Client: The target is a transcriptional repressor, possibly just one domain of it: MQRDTKQRQAIRKAFTDADRPLGPTEVLDLAGEHVDGLGQATVYRAIKAFVDEGWLVPVELPGEPARYELSDKGHHHHFRCRTCGSVFDLVGCVKGLEKLLPKGFKLEDHEILLYGLCDNCA

My starting antibody Fv is: VH: EVQLVESGGGLVQPGGSLRLSCAASGFPFDDYRMSWVRQAPGKGLEWVASIRPLSGKADYADSVKGRFTISADTSKNTAYLQMNSLRAEDTAVYYCARIAFLTGSFALWGQGTLVTVSS VL: DIQMTQSPSSLSASVGDRVTITCRASQDIYKRLAWYQQKPGKAPKLLIYSASSLQSGVPSRFSGSGSGTDFTLTISSLQPEDFATYYCQQTYNLSATFGQGTKVEIK

Predicted starting complex, target first:
Amino acid sequence: MQRDTKQRQAIRKAFTDADRPLGPTEVLDLAGEHVDGLGQATVYRAIKAFVDEGWLVPVELPGEPARYELSDKGHHHHFRCRTCGSVFDLVGCVKGLEKLLPKGFKLEDHEILLYGLCDNCA
Amino acid sequence: EVQLVESGGGLVQPGGSLRLSCAASGFPFDDYRMSWVRQAPGKGLEWVASIRPLSGKADYADSVKGRFTISADTSKNTAYLQMNSLRAEDTAVYYCARIAFLTGSFALWGQGTLVTVSS
Amino acid sequence: DIQMTQSPSSLSASVGDRVTITCRASQDIYKRLAWYQQKPGKAPKLLIYSASSLQSGVPSRFSGSGSGTDFTLTISSLQPEDFATYYCQQTYNLSATFGQGTKVEIK
Repeated sequence: MQRDTKQRQAIRKAFTDADRPLGPTEVLDLAGEHVDGLGQATVYRAIKAFVDEGWLVPVELPGEPARYELSDKGHHHHFRCRTCGSVFDLVGCVKGLEKLLPKGFKLEDHEILLYGLCDNCA
Repeated sequence: EVQLVESGGGLVQPGGSLRLSCAASGFPFDDYRMSWVRQAPGKGLEWVASIRPLSGKADYADSVKGRFTISADTSKNTAYLQMNSLRAEDTAVYYCARIAFLTGSFALWGQGTLVTVSS
Repeated sequence: DIQMTQSPSSLSASVGDRVTITCRASQDIYKRLAWYQQKPGKAPKLLIYSASSLQSGVPSRFSGSGSGTDFTLTISSLQPEDFATYYCQQTYNLSATFGQGTKVEIK
């Protein structure tokens, strides 16, 4: 109980410190540096609970396992590094996306995903 | 039972400093972004600053950057606003508020604390 | 930065009237918009989030509509306790910009 509470808090801190989408393996690595005995099953269980609570939301990239990020980040987009596989948040947006639509269509939502090399891999 | 209570307001001269506190109870403080929103007498609402208590990451309005510092103590479930180099235009009621998951709206507010900056 | 403009700045109405308040964003914010009520000497109270979702405990006479840049708060039948100032707020980014407010007064 207390050990699981410390492990869940380490997982929370991993998400708040990284402030970007994390996969379960990344969470295990980041949180495991600060708490003993953290296992894969505990990470998956904690992430599920945090999604159920609305604290995390899934980030779905085509053909990849889900990643998770904090639910309170406002409007933003994602960048996937092709070398390290990390996903980063992009603040800001492009204007004029509605101009791509045929006449009479209404834009209700969009997602932008960019690919390239991050600063560590460039 | 879920509540926010501000304190630390008062009268201060221009150029002075003041620290506001926002004590939280009844919810898991570490999970929520916390904000300060102020309201000058007879005026509208102005967002001032926000913080993630667990990481310490903060955001500021341009009007207060370099003068105000938001912080949090997770062991005391308390957010703080350190206000330095105070100006007459900083006179306001200062509210703390909790940012809701998913929506980013302010569903929980404190009662406010009055800061008066005058000579 | 995203500017939020409310209209009107004030209005006078009678109990039972239908009241409409508008809010315009300086850019597309989709449905990322909240409405607040504030009475003198009190903290703001959340009424509507995500443009049209009613906050728990808020009477059903309050409704929100709109998306993109143009949003509306409607009070279908004004009650004595509804005399207050109303604010819109964008929840699109972390800056949390508010409109300047609309004061609703009794006739």

Where does it sit?

Consultant: Numbering sequentially along each chain, the site includes the target's helix around Arg12, a patch around Trp55, the Ser71 to His75 loop, and His110. All structures and binding outcomes here come from computation rather than measurement.

Client: What does VH Leu54Tyr/VL Tyr92Leu do?

Consultant: It is predicted to impair binding severely. In the parent sequence, VH Leu54 rests against target Arg12 and Lys13, and VL Tyr92 packs and hydrogen-bonds with target His75. The mutant cannot be placed reliably, so its contacts are unknown.

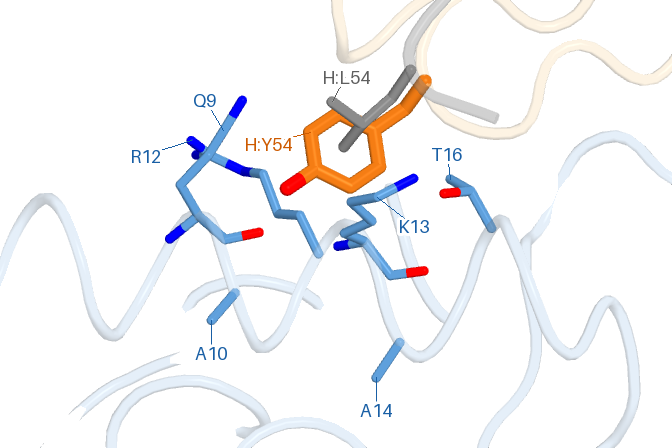
VH Leu54Tyr, overlaid on the parent pose near target Arg12, Lys13 and Thr16, with the old side chain gray, the new orange and target residues blue. Here and below, any dashes link polar atoms that lie close in one sampled model; the description keeps to bonds found in a majority of the models.

Client: And VH Leu102Gly?

Consultant: It is predicted to be neutral. This CDR-H3 position loses its packing and one hydrogen bond with target Ser71 but keeps another through its backbone, suggesting the leucine side chain is dispensable.

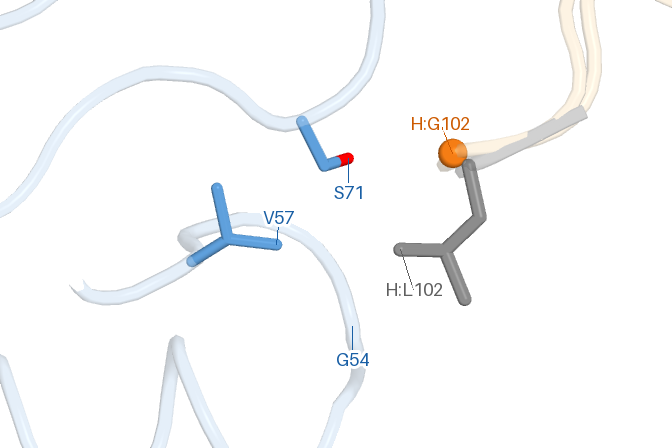
VH Leu102Gly beside target Gly54, Val57 and Ser71.

Client: What about VH Leu54Tyr alone?

Consultant: The modelled interaction gets much weaker. This CDR-H2 residue trades target Arg12 for Thr16 while keeping Lys13, and VH Leu102 loses a backbone hydrogen bond to target Ser71. The bulky ring may shift the antibody on the helix.

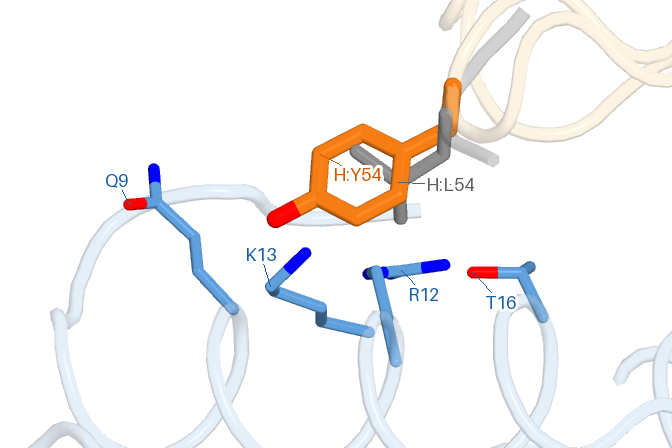
VH Leu54Tyr beside target Arg12, Lys13 and Thr16.

Client: VH Ala100Ile?

Consultant: That is predicted to be harmful. Alanine grazes target Asp72, whereas isoleucine makes no lasting contact. VH Arg33 switches from packing to a salt bridge with Asp72, and VH Leu102 loses a hydrogen bond to target Ser71, so the added bulk probably disturbs neighbouring residues.

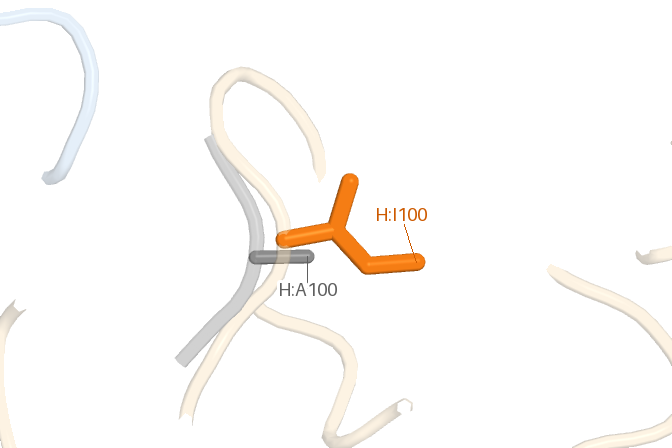
VH Ala100Ile, with no target residue near enough to draw.

Client: How does VH Leu102Lys fare?

Consultant: It is predicted to improve binding, and this mutant becomes the parent sequence. Lysine keeps both hydrogen bonds to target Ser71 but lies against target Gly54 and Val57 instead. No salt bridge appears, so its long hydrocarbon stem may be what helps.

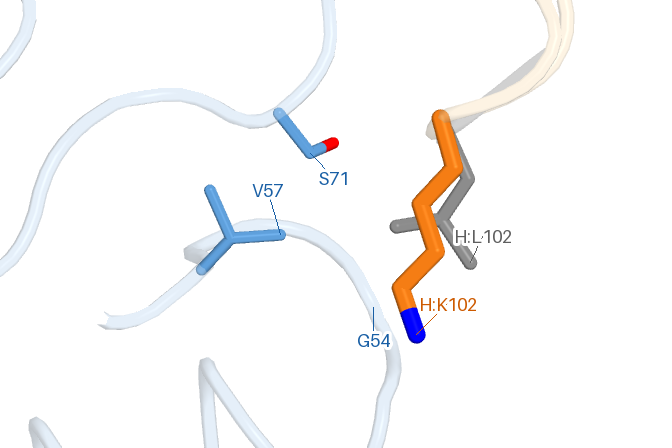
VH Leu102Lys beside target Gly54, Val57 and Ser71.

Client: And VL Leu94Asp?

Consultant: The modelled interaction is essentially unchanged. This CDR-L3 residue gives up packing against target Lys73 and only brushes Gly74. VH Arg52 loses a salt bridge to target Asp19 but also a repulsion from Lys73, while VL Tyr30 gains contact with target His75. These shifts may cancel.

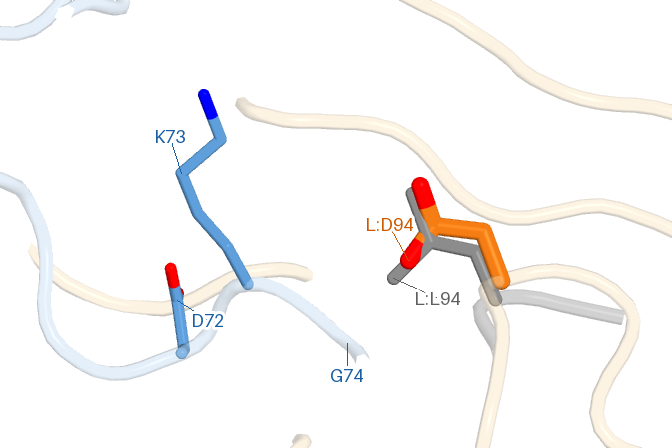
VL Leu94Asp beside target Asp72, Lys73 and Gly74.

Client: VL Arg32Pro?

Consultant: It is predicted to be harmless, but is not kept. The CDR-L1 arginine leans on target His75, and proline has no stable contact, so that packing seems to contribute little.

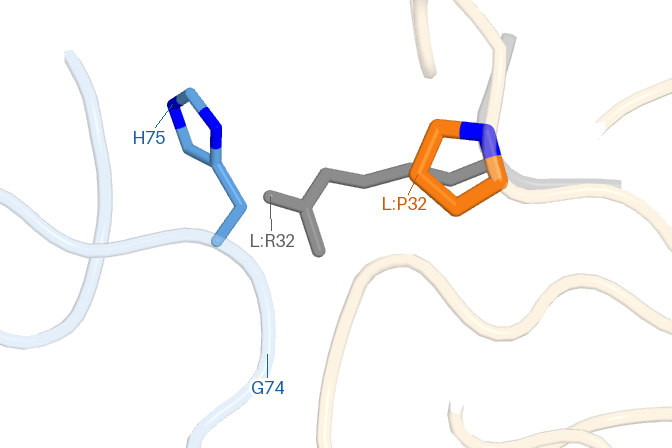
VL Arg32Pro near target Gly74 and His75.

Client: What happens with VL Leu94Met?

Consultant: The substitution is predicted to be neutral. Methionine, also hydrophobic, meets target Lys73 as leucine does. VH Arg52 again loses both its attraction to target Asp19 and its repulsion from Lys73.

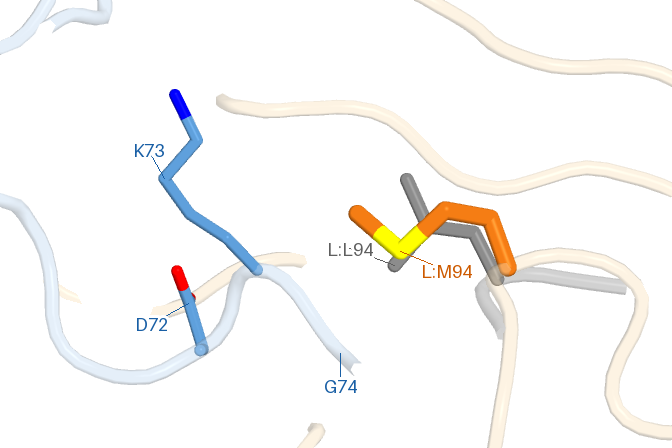
VL Leu94Met beside target Asp72, Lys73 and Gly74.

Client: And VH Phe101Val?

Consultant: It is predicted to be strongly deleterious. Phenylalanine covers target Gly54 and Trp55, while the shorter valine reaches only Gly54. Contact with the large, nonpolar tryptophan ring probably anchors CDR-H3.

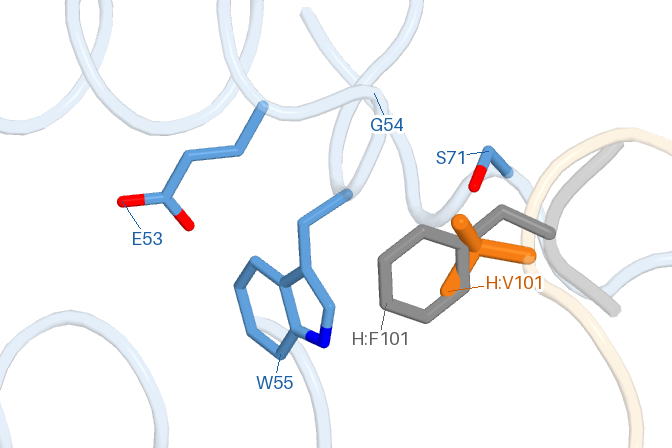
VH Phe101Val beside target Gly54 and Trp55.

Client: What about VH Leu54Glu/VL Leu94Phe?

Consultant: The modelled interaction gets far weaker. Despite its charge, glutamate forms no salt bridge with target Arg12 or Lys13, leaving both for Thr16. Phenylalanine retains the contact with target Lys73. Lost packing on the helix is the likelier cause, though neither substitution is isolated.

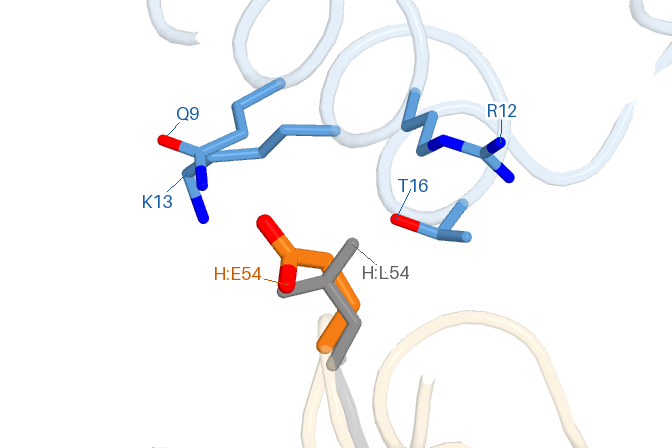
VH Leu54Glu beside target Arg12, Lys13 and Thr16.

Client: VL Leu94Val?

Consultant: Predicted binding stays about level. The smaller valine only skims target Lys73, another sign that close packing here is optional. The parent sequence keeps leucine.

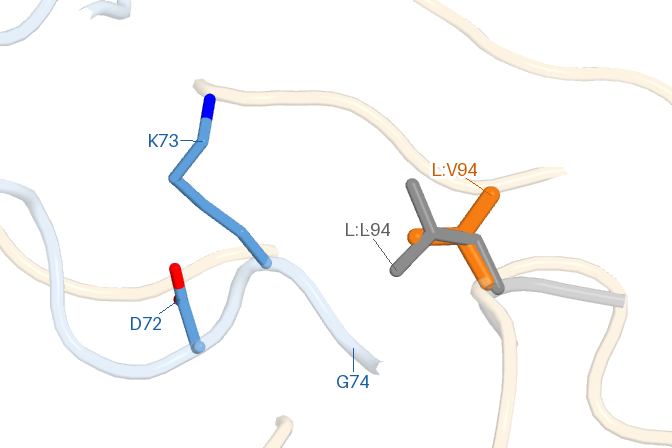
VL Leu94Val beside target Asp72, Lys73 and Gly74.

Client: How about VH Lys102Tyr?

Consultant: It is predicted to impair binding. Tyrosine still touches target Gly54 and Val57 and adds packing against Ser71, but keeps only one of two hydrogen bonds there. Glycine also loses one without penalty, so the contacts do not fully explain this; perhaps a rigid ring fits poorly.

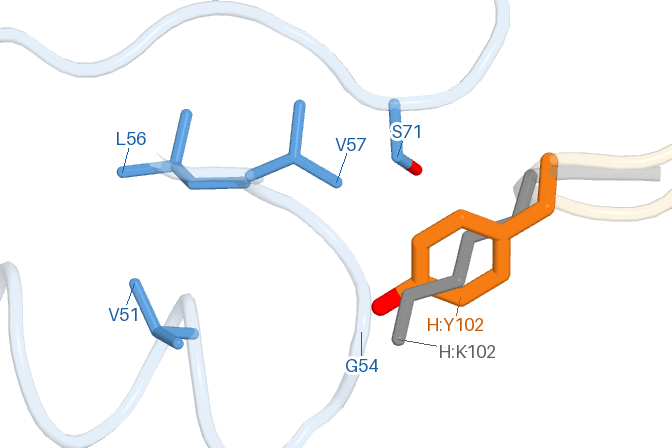
VH Lys102Tyr beside target Gly54, Val57 and Ser71.

Client: And VH Arg33Lys/Phe101Ser?

Consultant: The pair is predicted to be very harmful, and yields no trustworthy pose. In the parent sequence, VH Arg33 lightly touches target Asp72 and VH Phe101 covers target Gly54 and Trp55. Losing the ring could suffice, judging by valine, but the lysine may contribute.

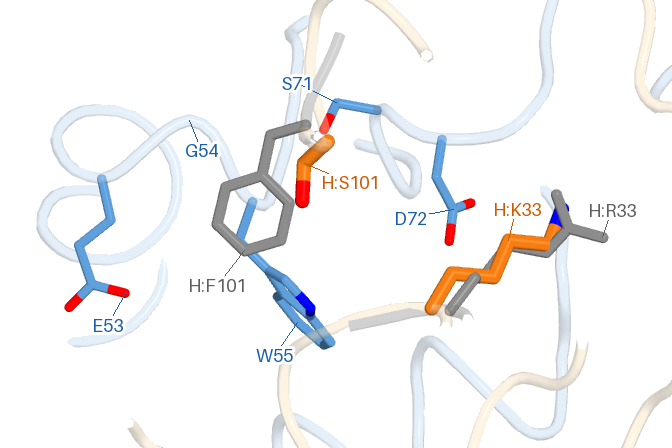
VH Arg33Lys/Phe101Ser near target Gly54, Trp55 and Asp72.

Client: What does VH Gly104Leu do?

Consultant: The modelled interaction gets stronger, and the substitution joins VH Lys102 in the parent sequence. Glycine makes no persistent contact, whereas leucine reaches target Asp72, plausibly filling empty space beside that loop.

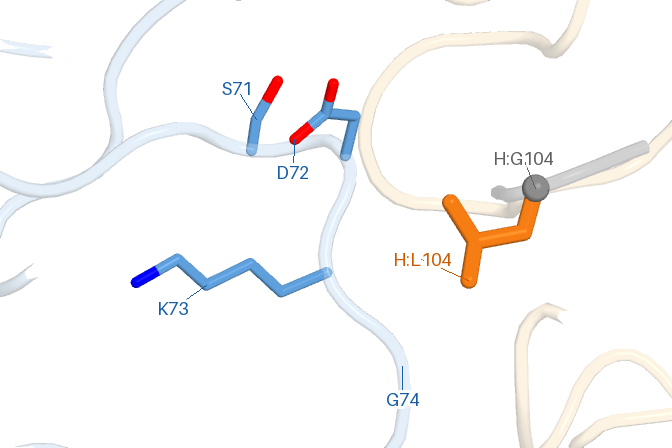
VH Gly104Leu beside target Ser71 through Gly74.

Client: And VH Leu104Phe?

Consultant: It is predicted to be deleterious. Phenylalanine touches target Lys73 and Gly74 as well as Asp72, so lost contact is not the explanation. The ring may be too large or rigid for the space.

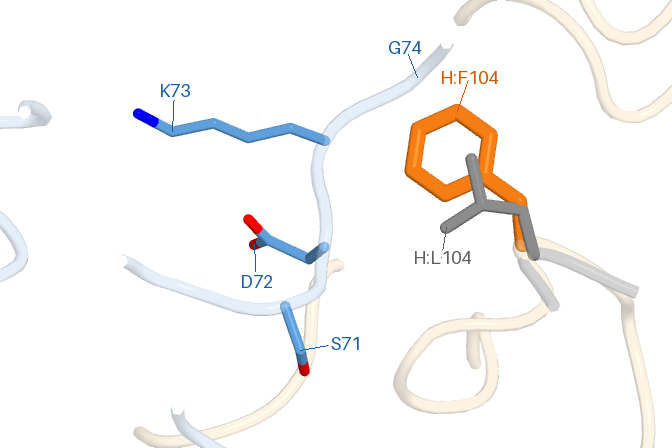
VH Leu104Phe beside target Ser71 through Gly74.

Client: What about VH Asp31Tyr/VL Leu94Asp?

Consultant: Together they are predicted to be beneficial, and both are kept. In CDR-H1, VH Asp31 forms a salt bridge with target Arg12 but sits near the like-charged Glu53. Tyrosine removes that repulsion, hydrogen-bonds to target Arg8 and nestles against Arg12, Phe50 and Trp55, retaining the backbone hydrogen bond to Trp55. VH Asp30 takes over the Arg12 salt bridge, although VH Arg33 and Arg52 lose bridges to target Asp72 and Asp19, respectively.

VL position 94 remains marginal, grazing target Gly74. Since aspartate there is neutral in an earlier parent sequence, the tyrosine probably drives the gain, though it never appears alone.

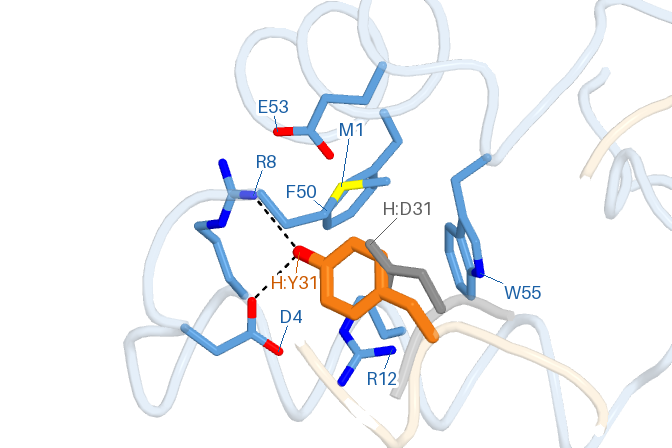
VH Asp31Tyr among target Arg8, Arg12, Phe50, Glu53 and Trp55.

Client: Which design is best overall?

Consultant: The one carrying VH Asp31Tyr/Leu102Lys/Gly104Leu and VL Leu94Asp, which is predicted to bind far better than the starting antibody: VH: EVQLVESGGGLVQPGGSLRLSCAASGFPFDYYRMSWVRQAPGKGLEWVASIRPLSGKADYADSVKGRFTISADTSKNTAYLQMNSLRAEDTAVYYCARIAFKTLSFALWGQGTLVTVSS VL: DIQMTQSPSSLSASVGDRVTITCRASQDIYKRLAWYQQKPGKAPKLLIYSASSLQSGVPSRFSGSGSGTDFTLTISSLQPEDFATYYCQQTYNDSATFGQGTKVEIK

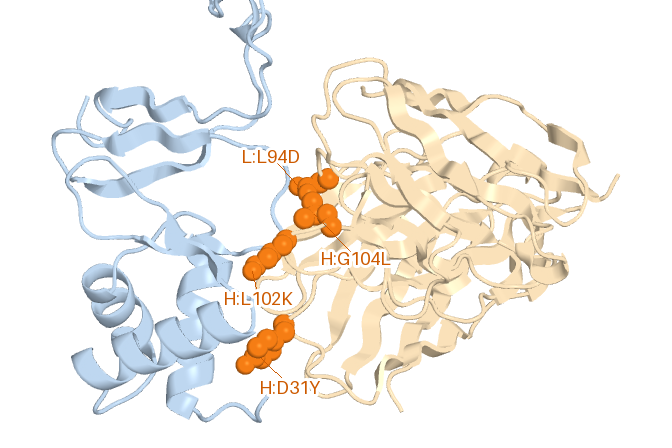
The final complex, with the target pale blue, the antibody pale orange and substituted side chains as orange spheres.

Client: So what does this target want from a binder?

Consultant: The predictions favor aromatic rings at VH 31 and 101 around target Trp55, leucine at VH 54 against the helix, a long, flexible lysine at VH 102 with its backbone bonded to target Ser71, and a medium-sized leucine at VH 104 beside target Asp72. The final model also has salt bridges from VH Asp30, Arg52 and Lys57, and pairs VL Tyr30 and Tyr92 with target His110 and His75, though no mutant isolates those contributions. VL 32 and 94 appear tolerant.

The predictions argue against shrinking VH Phe101, putting isoleucine at VH 100, or placing aromatic rings at VH 54, 102 or 104, and probably against glutamate at VH 54.